User: The target is a type II toxin-antitoxin system VapC family toxin from Bacteroidota.

Target sequence: MEQRYLIDTNVIIDNFGNKLTEKGKMLLYSVDVIISAVTKIELLGWMNATEMQLLPLYAFIDIATILPIDDAVIEKTITIRQTKKIALGDAIISATALVHNLTIISRNTSDFKNIDNLMVVNPYED

Starting nanobody, numbered sequentially: DVQLQASGGGSVQAGGSLRLSCVASQNIFDFYFLGWYRQVPGSQRERVALIFGIRIKYAGSVEGRFTISRDNAKNSIYLQMNNLKPEDSAVYYCRAIGEGDYWGQGTQVTVSS

The two are predicted to dock like this:
Amino acid sequence: MEQRYLIDTNVIIDNFGNKLTEKGKMLLYSVDVIISAVTKIELLGWMNATEMQLLPLYAFIDIATILPIDDAVIEKTITIRQTKKIALGDAIISATALVHNLTIISRNTSDFKNIDNLMVVNPYED
Amino acid sequence: DVQLQASGGGSVQAGGSLRLSCVASQNIFDFYFLGWYRQVPGSQRERVALIFGIRIKYAGSVEGRFTISRDNAKNSIYLQMNNLKPEDSAVYYCRAIGEGDYWGQGTQVTVSS
């Protein structure tokens, strides 16, 4: 079965900022583009982004599957926050990944490692 | 500087087919969004098809009728347009988005009823 991924905000920004490893850029280029609604808000709510920085982000949002914060995600987010001290955005991203059986692509593997059954890969490592 | 050259437009009756081609002046296809957009006079350009890596997205009005493809060896992308409707009449542009934002020259598609 093909592994499916949920792509975190900073990974998207850093891909277009040439801050990922070659392996990380190839990974992002080779997978389906799936993001949380939280990720869309964070990307386009970037206060100091230049127009040139926003152009590829608009294209990324256009091509992406954007998973909503629906009832299933809400219920899972509640459960996670009852059992772990975690920022709301990270809880929603974690819940989205669990509900949809996705592996998170993120640098912050430590923020996610204590959530049962959640898989994370780091595209900044070779 | 990347230059994109679009071609393949023309006139066709409704129900017909056309294939558009777009050639890039250099290999930019890795890590770029590649796509086709169209514009009727007085409207904004709208995305018809967009590809990034393995992901492809079409406008709902063309899904099932149009197919985007690419040939990296020829630095080219294509748009196969089948079952054309008068509503598909527009100037079609290819676009590449990455570290820059590049547009090809438009090619006119005219579909008569």

Model: All structures and binding effects discussed here are inferred by computation, not measured.

User: The first trial combines F29K and R95I. Binder F29 hydrogen-bonds through its backbone to target Y29, and binder R95 grazes target L55. How should this variant rank against the starting design?

Model: Far below it in predicted binding. K29 finds no stable partner, and I95 still only grazes target L55. Binder F31 loses target K25, M26 and Y29 while binder Y32 moves in, suggesting an unfavorable rearrangement of CDR1.

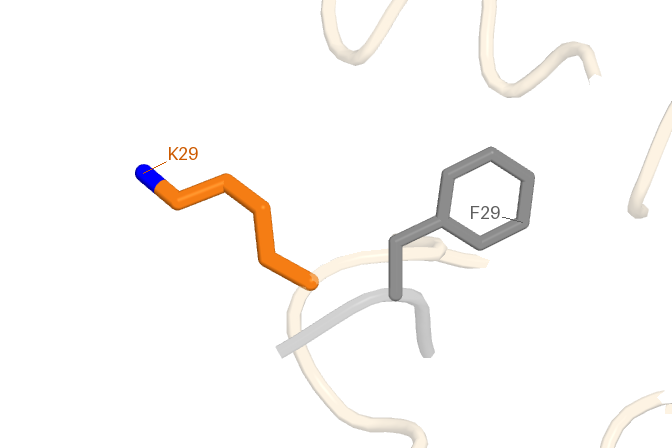
F29K, with the old binder overlaid on the new pose (old side chain gray, new orange, target residues blue, though none is close enough to appear). Only one of the repeated predictions is pictured each time, with dashes for its possible hydrogen bonds; the text counts only contacts that most of the models share.

User: Next are I54K and R55Y in CDR2. I54 rests against target S30 and V31. R55 forms a salt bridge with target D32 and hydrogen bonds with T65 and the I63 backbone. Would this bind less well than the current lead, the starting design?

Model: Yes, far less well by prediction, with no reliable placement on the target. Tyrosine cannot replace the salt bridge, and lysine puts charge at a hydrophobic contact; either could be responsible.

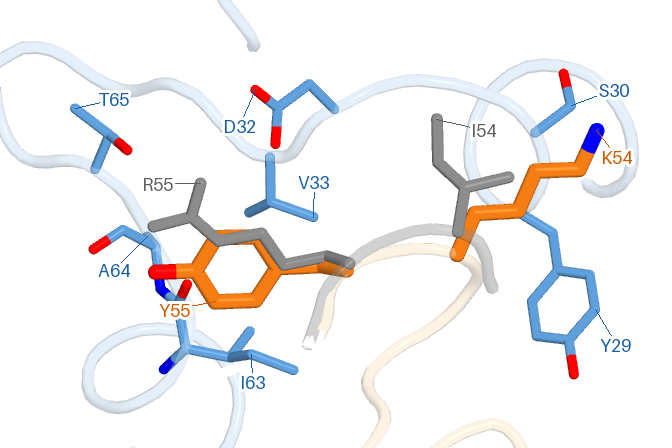
I54K and R55Y overlaid on the earlier pose, near target S30, D32, I63 and T65.

User: Consider F33M with G53L. Binder F33 lies against target F16, A59 and F60, while G53 skims target Y29. Does the pair raise, lower or preserve binding?

Model: It lowers predicted binding sharply. M33 keeps those partners and adds target I63, and L53 meets target L28, Y29 and V33. Binder F52 shifts off target Y29, so leucine may be crowding the loop despite the added contacts.

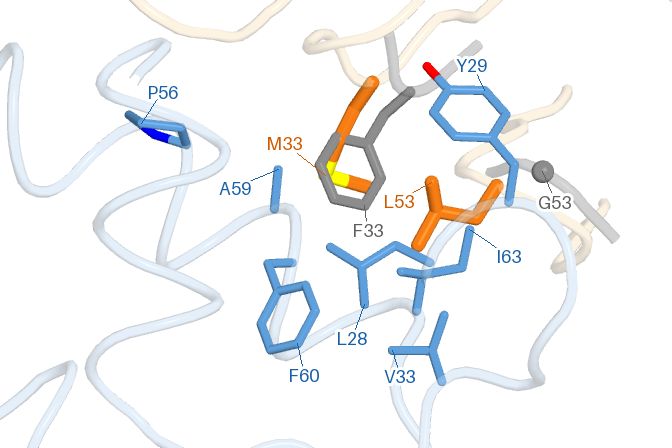
F33M and G53L beside target L28, Y29, V33, A59 and F60.

User: Do F29D, F33I and R55K give better affinity? The old residues engage target Y29, the F16 patch and the D32 region, respectively.

Model: No, predicted affinity is poorer. D29 has no lasting contact, I33 misses target F16, and binder F31 again loses its partners. K55 keeps the salt bridge to target D32 but not the hydrogen bonds. Any of these losses could contribute.

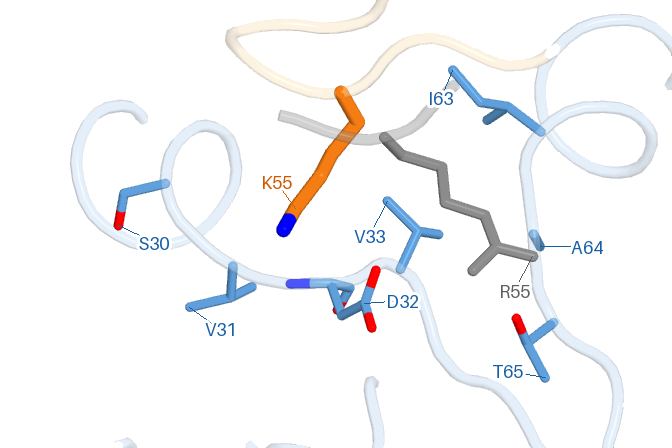
R55K near target D32, I63 and T65.

User: G53E and I54M change the residues beside target Y29, S30 and V31. Are they predicted to strengthen or weaken binding?

Model: To weaken it greatly, leaving the pose uncertain. Glutamate may fit poorly where glycine needs almost no room, though methionine's effect cannot be separated.

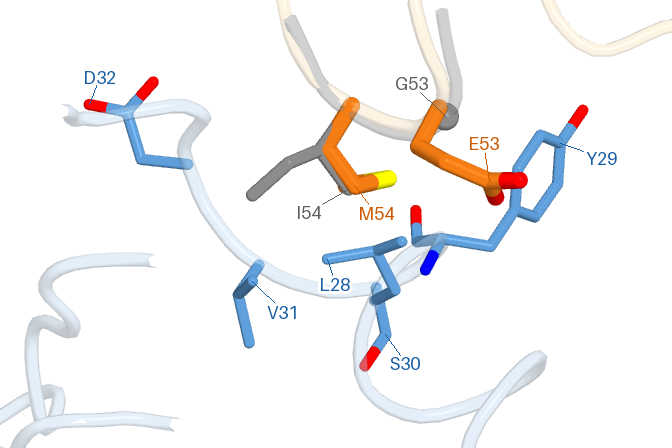
G53E and I54M overlaid on the earlier pose, near target Y29, S30 and V31.

User: Would L50F, G53D and R55P be worth keeping? Binder L50 touches target D62 and I63, G53 borders target Y29, and R55 pairs with target D32.

Model: No, predicted binding falls steeply, and no dependable complex emerges. Proline removes arginine's polar bonds and restricts the backbone, while the other substitutions add bulk, all plausibly disturbing CDR2.

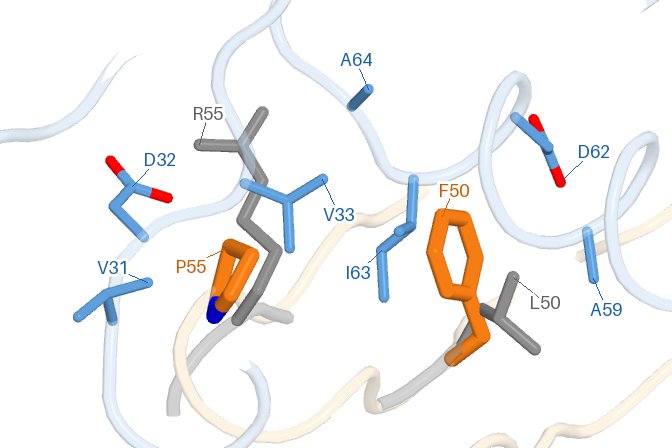
L50F and R55P overlaid on the earlier pose, near target D32, D62 and I63.

User: How should F31W, L50Y and G53F rank? Binder F31 contacts target K25, M26 and Y29; L50 meets target D62 and I63; G53 skims target Y29.

Model: Far below the current lead in the predictions, without a trustworthy pose. Every side chain grows, so crowding is a reasonable guess.

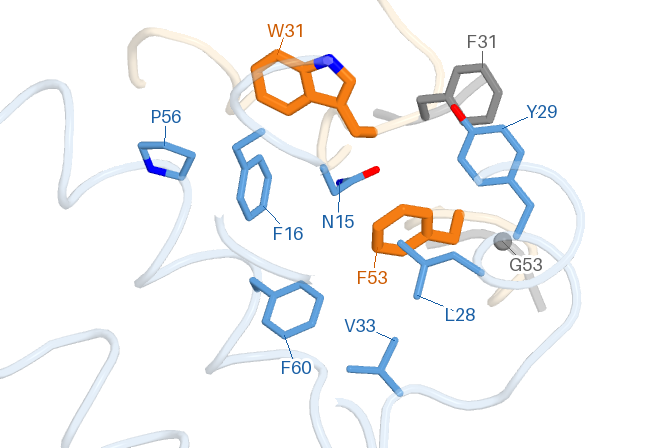
F31W and G53F with target N15, F16, Y29 and F60.

User: Would R55L alone, replacing the arginine bonded to target D32, I63 and T65, bind less well?

Model: Yes, much less well in the model. Leucine touches target D32 and V33 but makes none of those polar bonds, and CDR1 contacts shift too. This trial isolates position 55, where charge and hydrogen bonding apparently both help, since lysine also appears in a weaker variant.

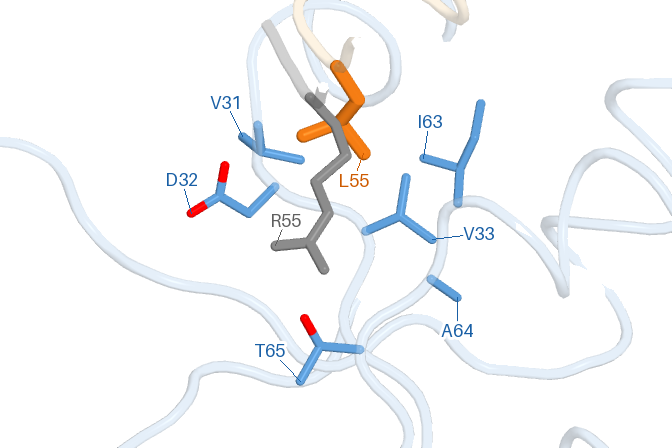
R55L near target D32, V33, I63 and T65.

User: Consider F31I, F33W and I97L. Binder F31 lies by target K25, M26 and Y29, F33 by target F16, A59 and F60, and I97 by target L55 and P56. What happens to binding?

Model: It is predicted to drop heavily. I31 moves to target N18 and bonds to Y29 through its backbone, while L97 keeps the same partners. W33 additionally reaches target P56 and I63, and binder L50 loses contact. Tryptophan may displace its neighbors, but the contacts do not settle the cause.

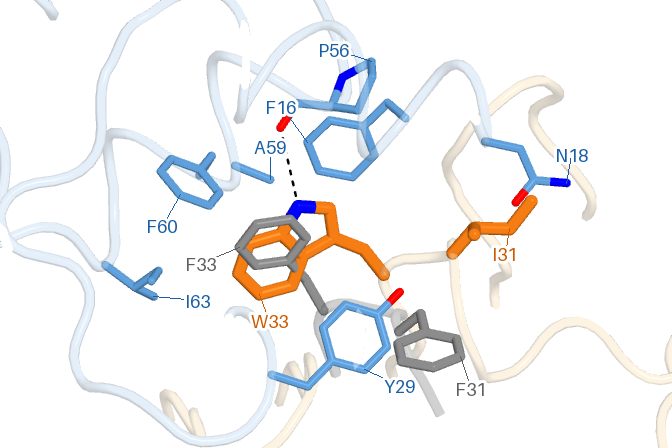
F31I and F33W among target F16, N18, Y29, P56 and F60.

User: Does L50F with G53F improve affinity? The old residues sit by target D62 and I63, and by target Y29.

Model: No, computed affinity is far poorer, and the binding position is unresolved. Every replacement of G53 so far accompanies a large loss, suggesting little spare room, although none is tested alone.

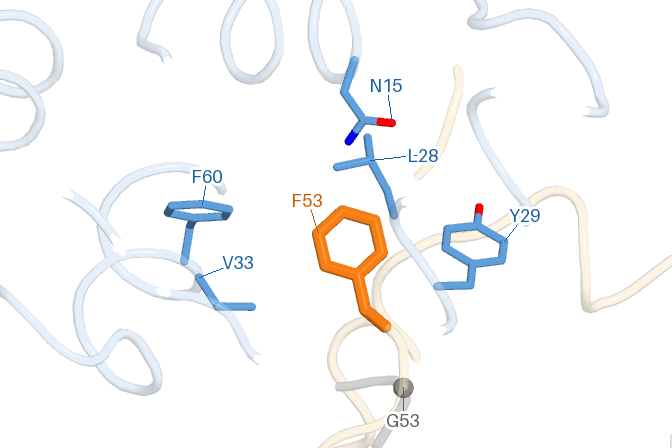
G53F near target N15, L28, Y29, V33 and F60.

User: Are F31I, L50I and D101W predicted to strengthen or weaken binding? Binder F31 meets target K25, M26 and Y29, L50 meets target D62 and I63, and D101 meets target L55.

Model: To weaken it severely, with no convincing pose. Losing the ring at 31 or adding bulk at 101 might matter, but there are no reliable contacts to judge by.

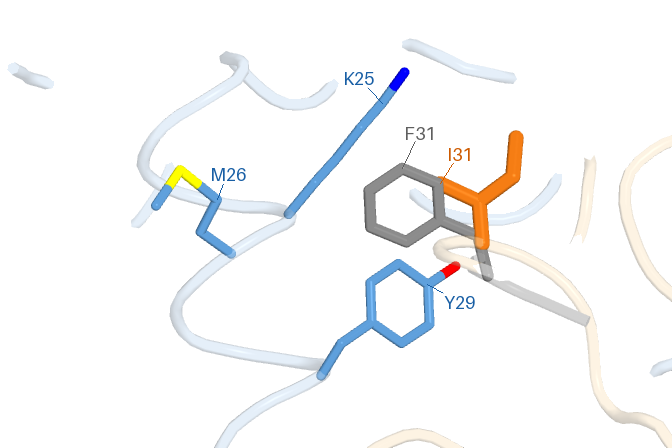
F31I near target K25, M26 and Y29.

User: Would F33I with K57S be worth keeping? Binder F33 covers target F16, A59 and F60; K57 touches target I63 and hydrogen-bonds to the D62 backbone.

Model: Yes, predicted binding improves, making this the current lead. I33 retains that whole patch, S57 still touches target I63, and binder F52 gains target F60, although binder R47 loses its salt bridge to target D62. Smaller side chains may let F52 settle closer. F33I also appears in an earlier, weaker variant, so context seems to matter.

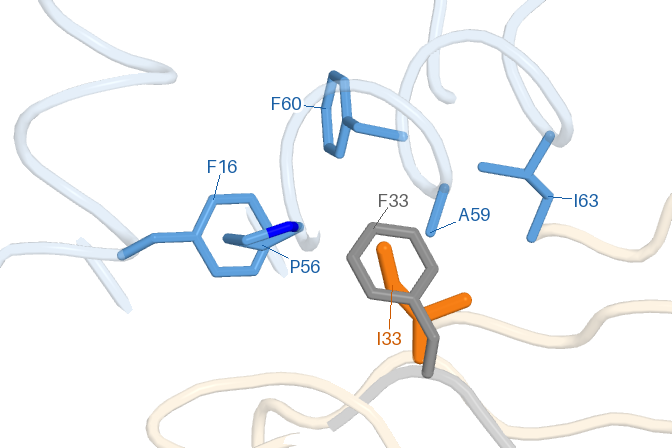
F33I against target F16, A59 and F60.

User: How should adding L50G, S57D and D101N rank? Binder L50 touches target D62 and I63, S57 touches target I63, and D101 now only brushes target L55.

Model: Above the current lead in predicted binding, so all are carried forward. G50 only grazes target I63, D57 stays against it, and N101 sits against target L55. Binder R47 regains the salt bridge to target D62, bonds to its backbone and reaches I63. Removing leucine may make room for that arginine, though the credit cannot be divided.

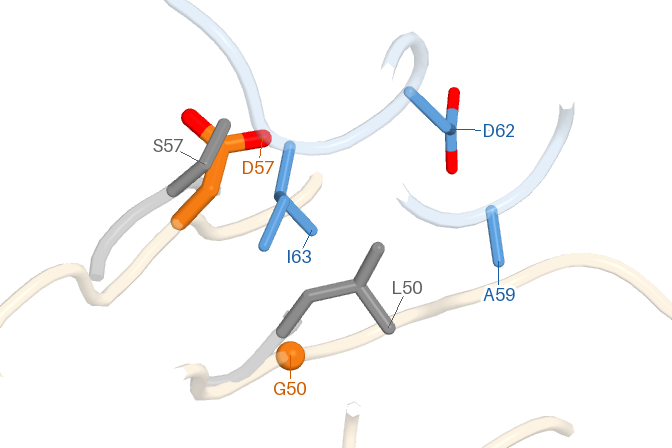
L50G and S57D near target A59, D62 and I63.

User: Would I33S, replacing the isoleucine against target F16, A59 and F60, bind less well?

Model: Yes, far less well by prediction, and the pose becomes unreliable. Small, polar serine probably leaves this hydrophobic patch poorly covered.

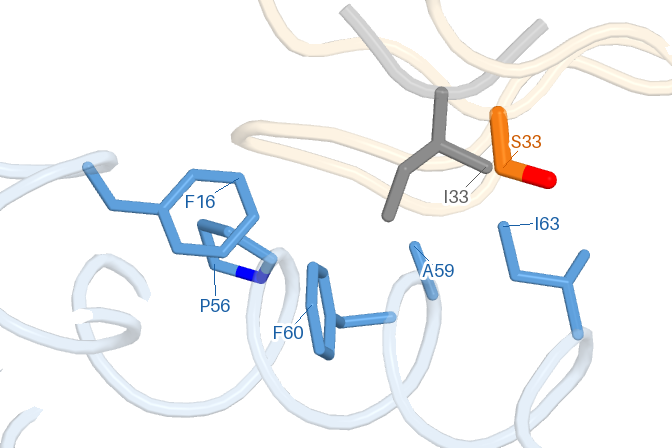
I33S near target F16, A59 and F60.

User: Consider E99P in CDR3, where glutamate touches and hydrogen-bonds to target N18. Does it raise, lower or preserve binding?

Model: It raises predicted binding and joins the current lead. Proline stays against target N18 without the hydrogen bond, while binder D30 gains contact with target Y29 and a salt bridge to K25. Proline may steady CDR3, though the link to CDR1 is unclear.

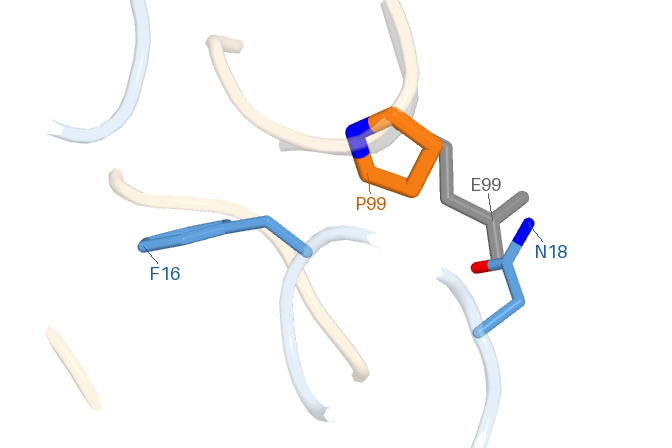
E99P beside target F16 and N18.

User: Do I54N and I97F improve affinity? Binder I54 rests on target S30 and V31, with a backbone hydrogen bond to Y29; I97 rests on target L55 and P56.

Model: No, expected affinity is far poorer, with no credible pose, so the current lead stands. Asparagine may give up hydrophobic contact, or phenylalanine may be too large.

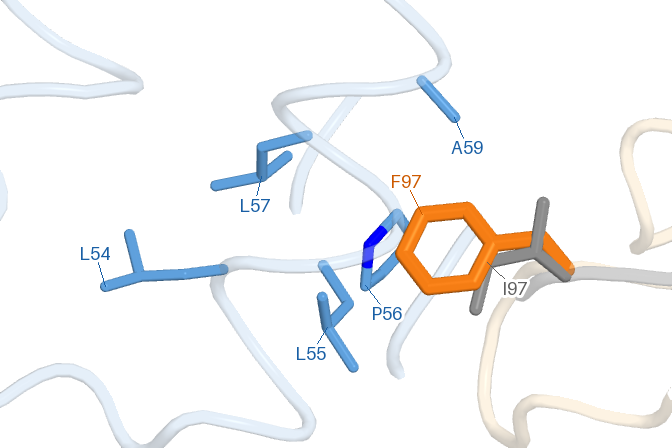
I97F overlaid on the earlier pose, near target L55, P56 and A59.

User: Which design is best overall?

Model: The one carrying F33I, L50G, K57D, E99P and D101N. It is predicted to bind far better than the start, with a confidently modelled interface.

Its sequence: DVQLQASGGGSVQAGGSLRLSCVASQNIFDFYILGWYRQVPGSQRERVAGIFGIRIDYAGSVEGRFTISRDNAKNSIYLQMNNLKPEDSAVYYCRAIGPGNYWGQGTQVTVSS

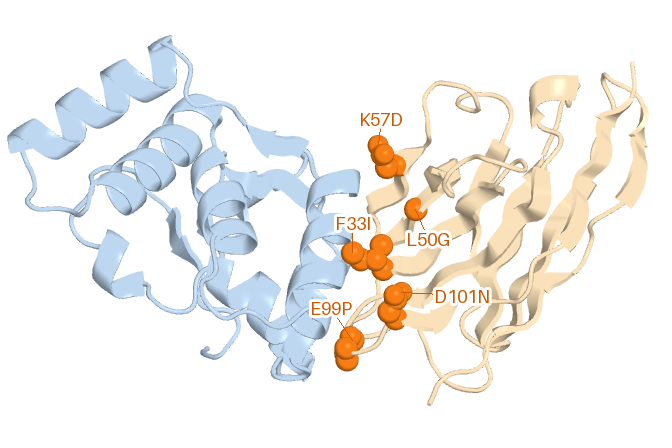
The final complex, with the target pale blue, the binder pale orange and side chains that differ from the start as orange spheres.

User: What does this target want from a binder?

Model: The predictions favor hydrophobic coverage flanked by salt bridges. Binder I33 and aromatic F52 cover the patch around target F16 and F60, F31 lies by target N15, N18 and K25, and branched I54 and I97 meet target V31 and L55, respectively. Binder R55 and R47 pair with target D32 and D62, and binder D30 with target K25. Proline suits position 99 beside target N18.

Single substitutions argue most clearly against serine at binder position 33 and leucine at 55. With less certainty, the combined trials favor glycine at 50 and 53, a short polar side chain at 57, and keeping F29 and F31. Avoid adding bulk simply to gain contacts, since variants that reach more of the target can still be predicted to bind much worse.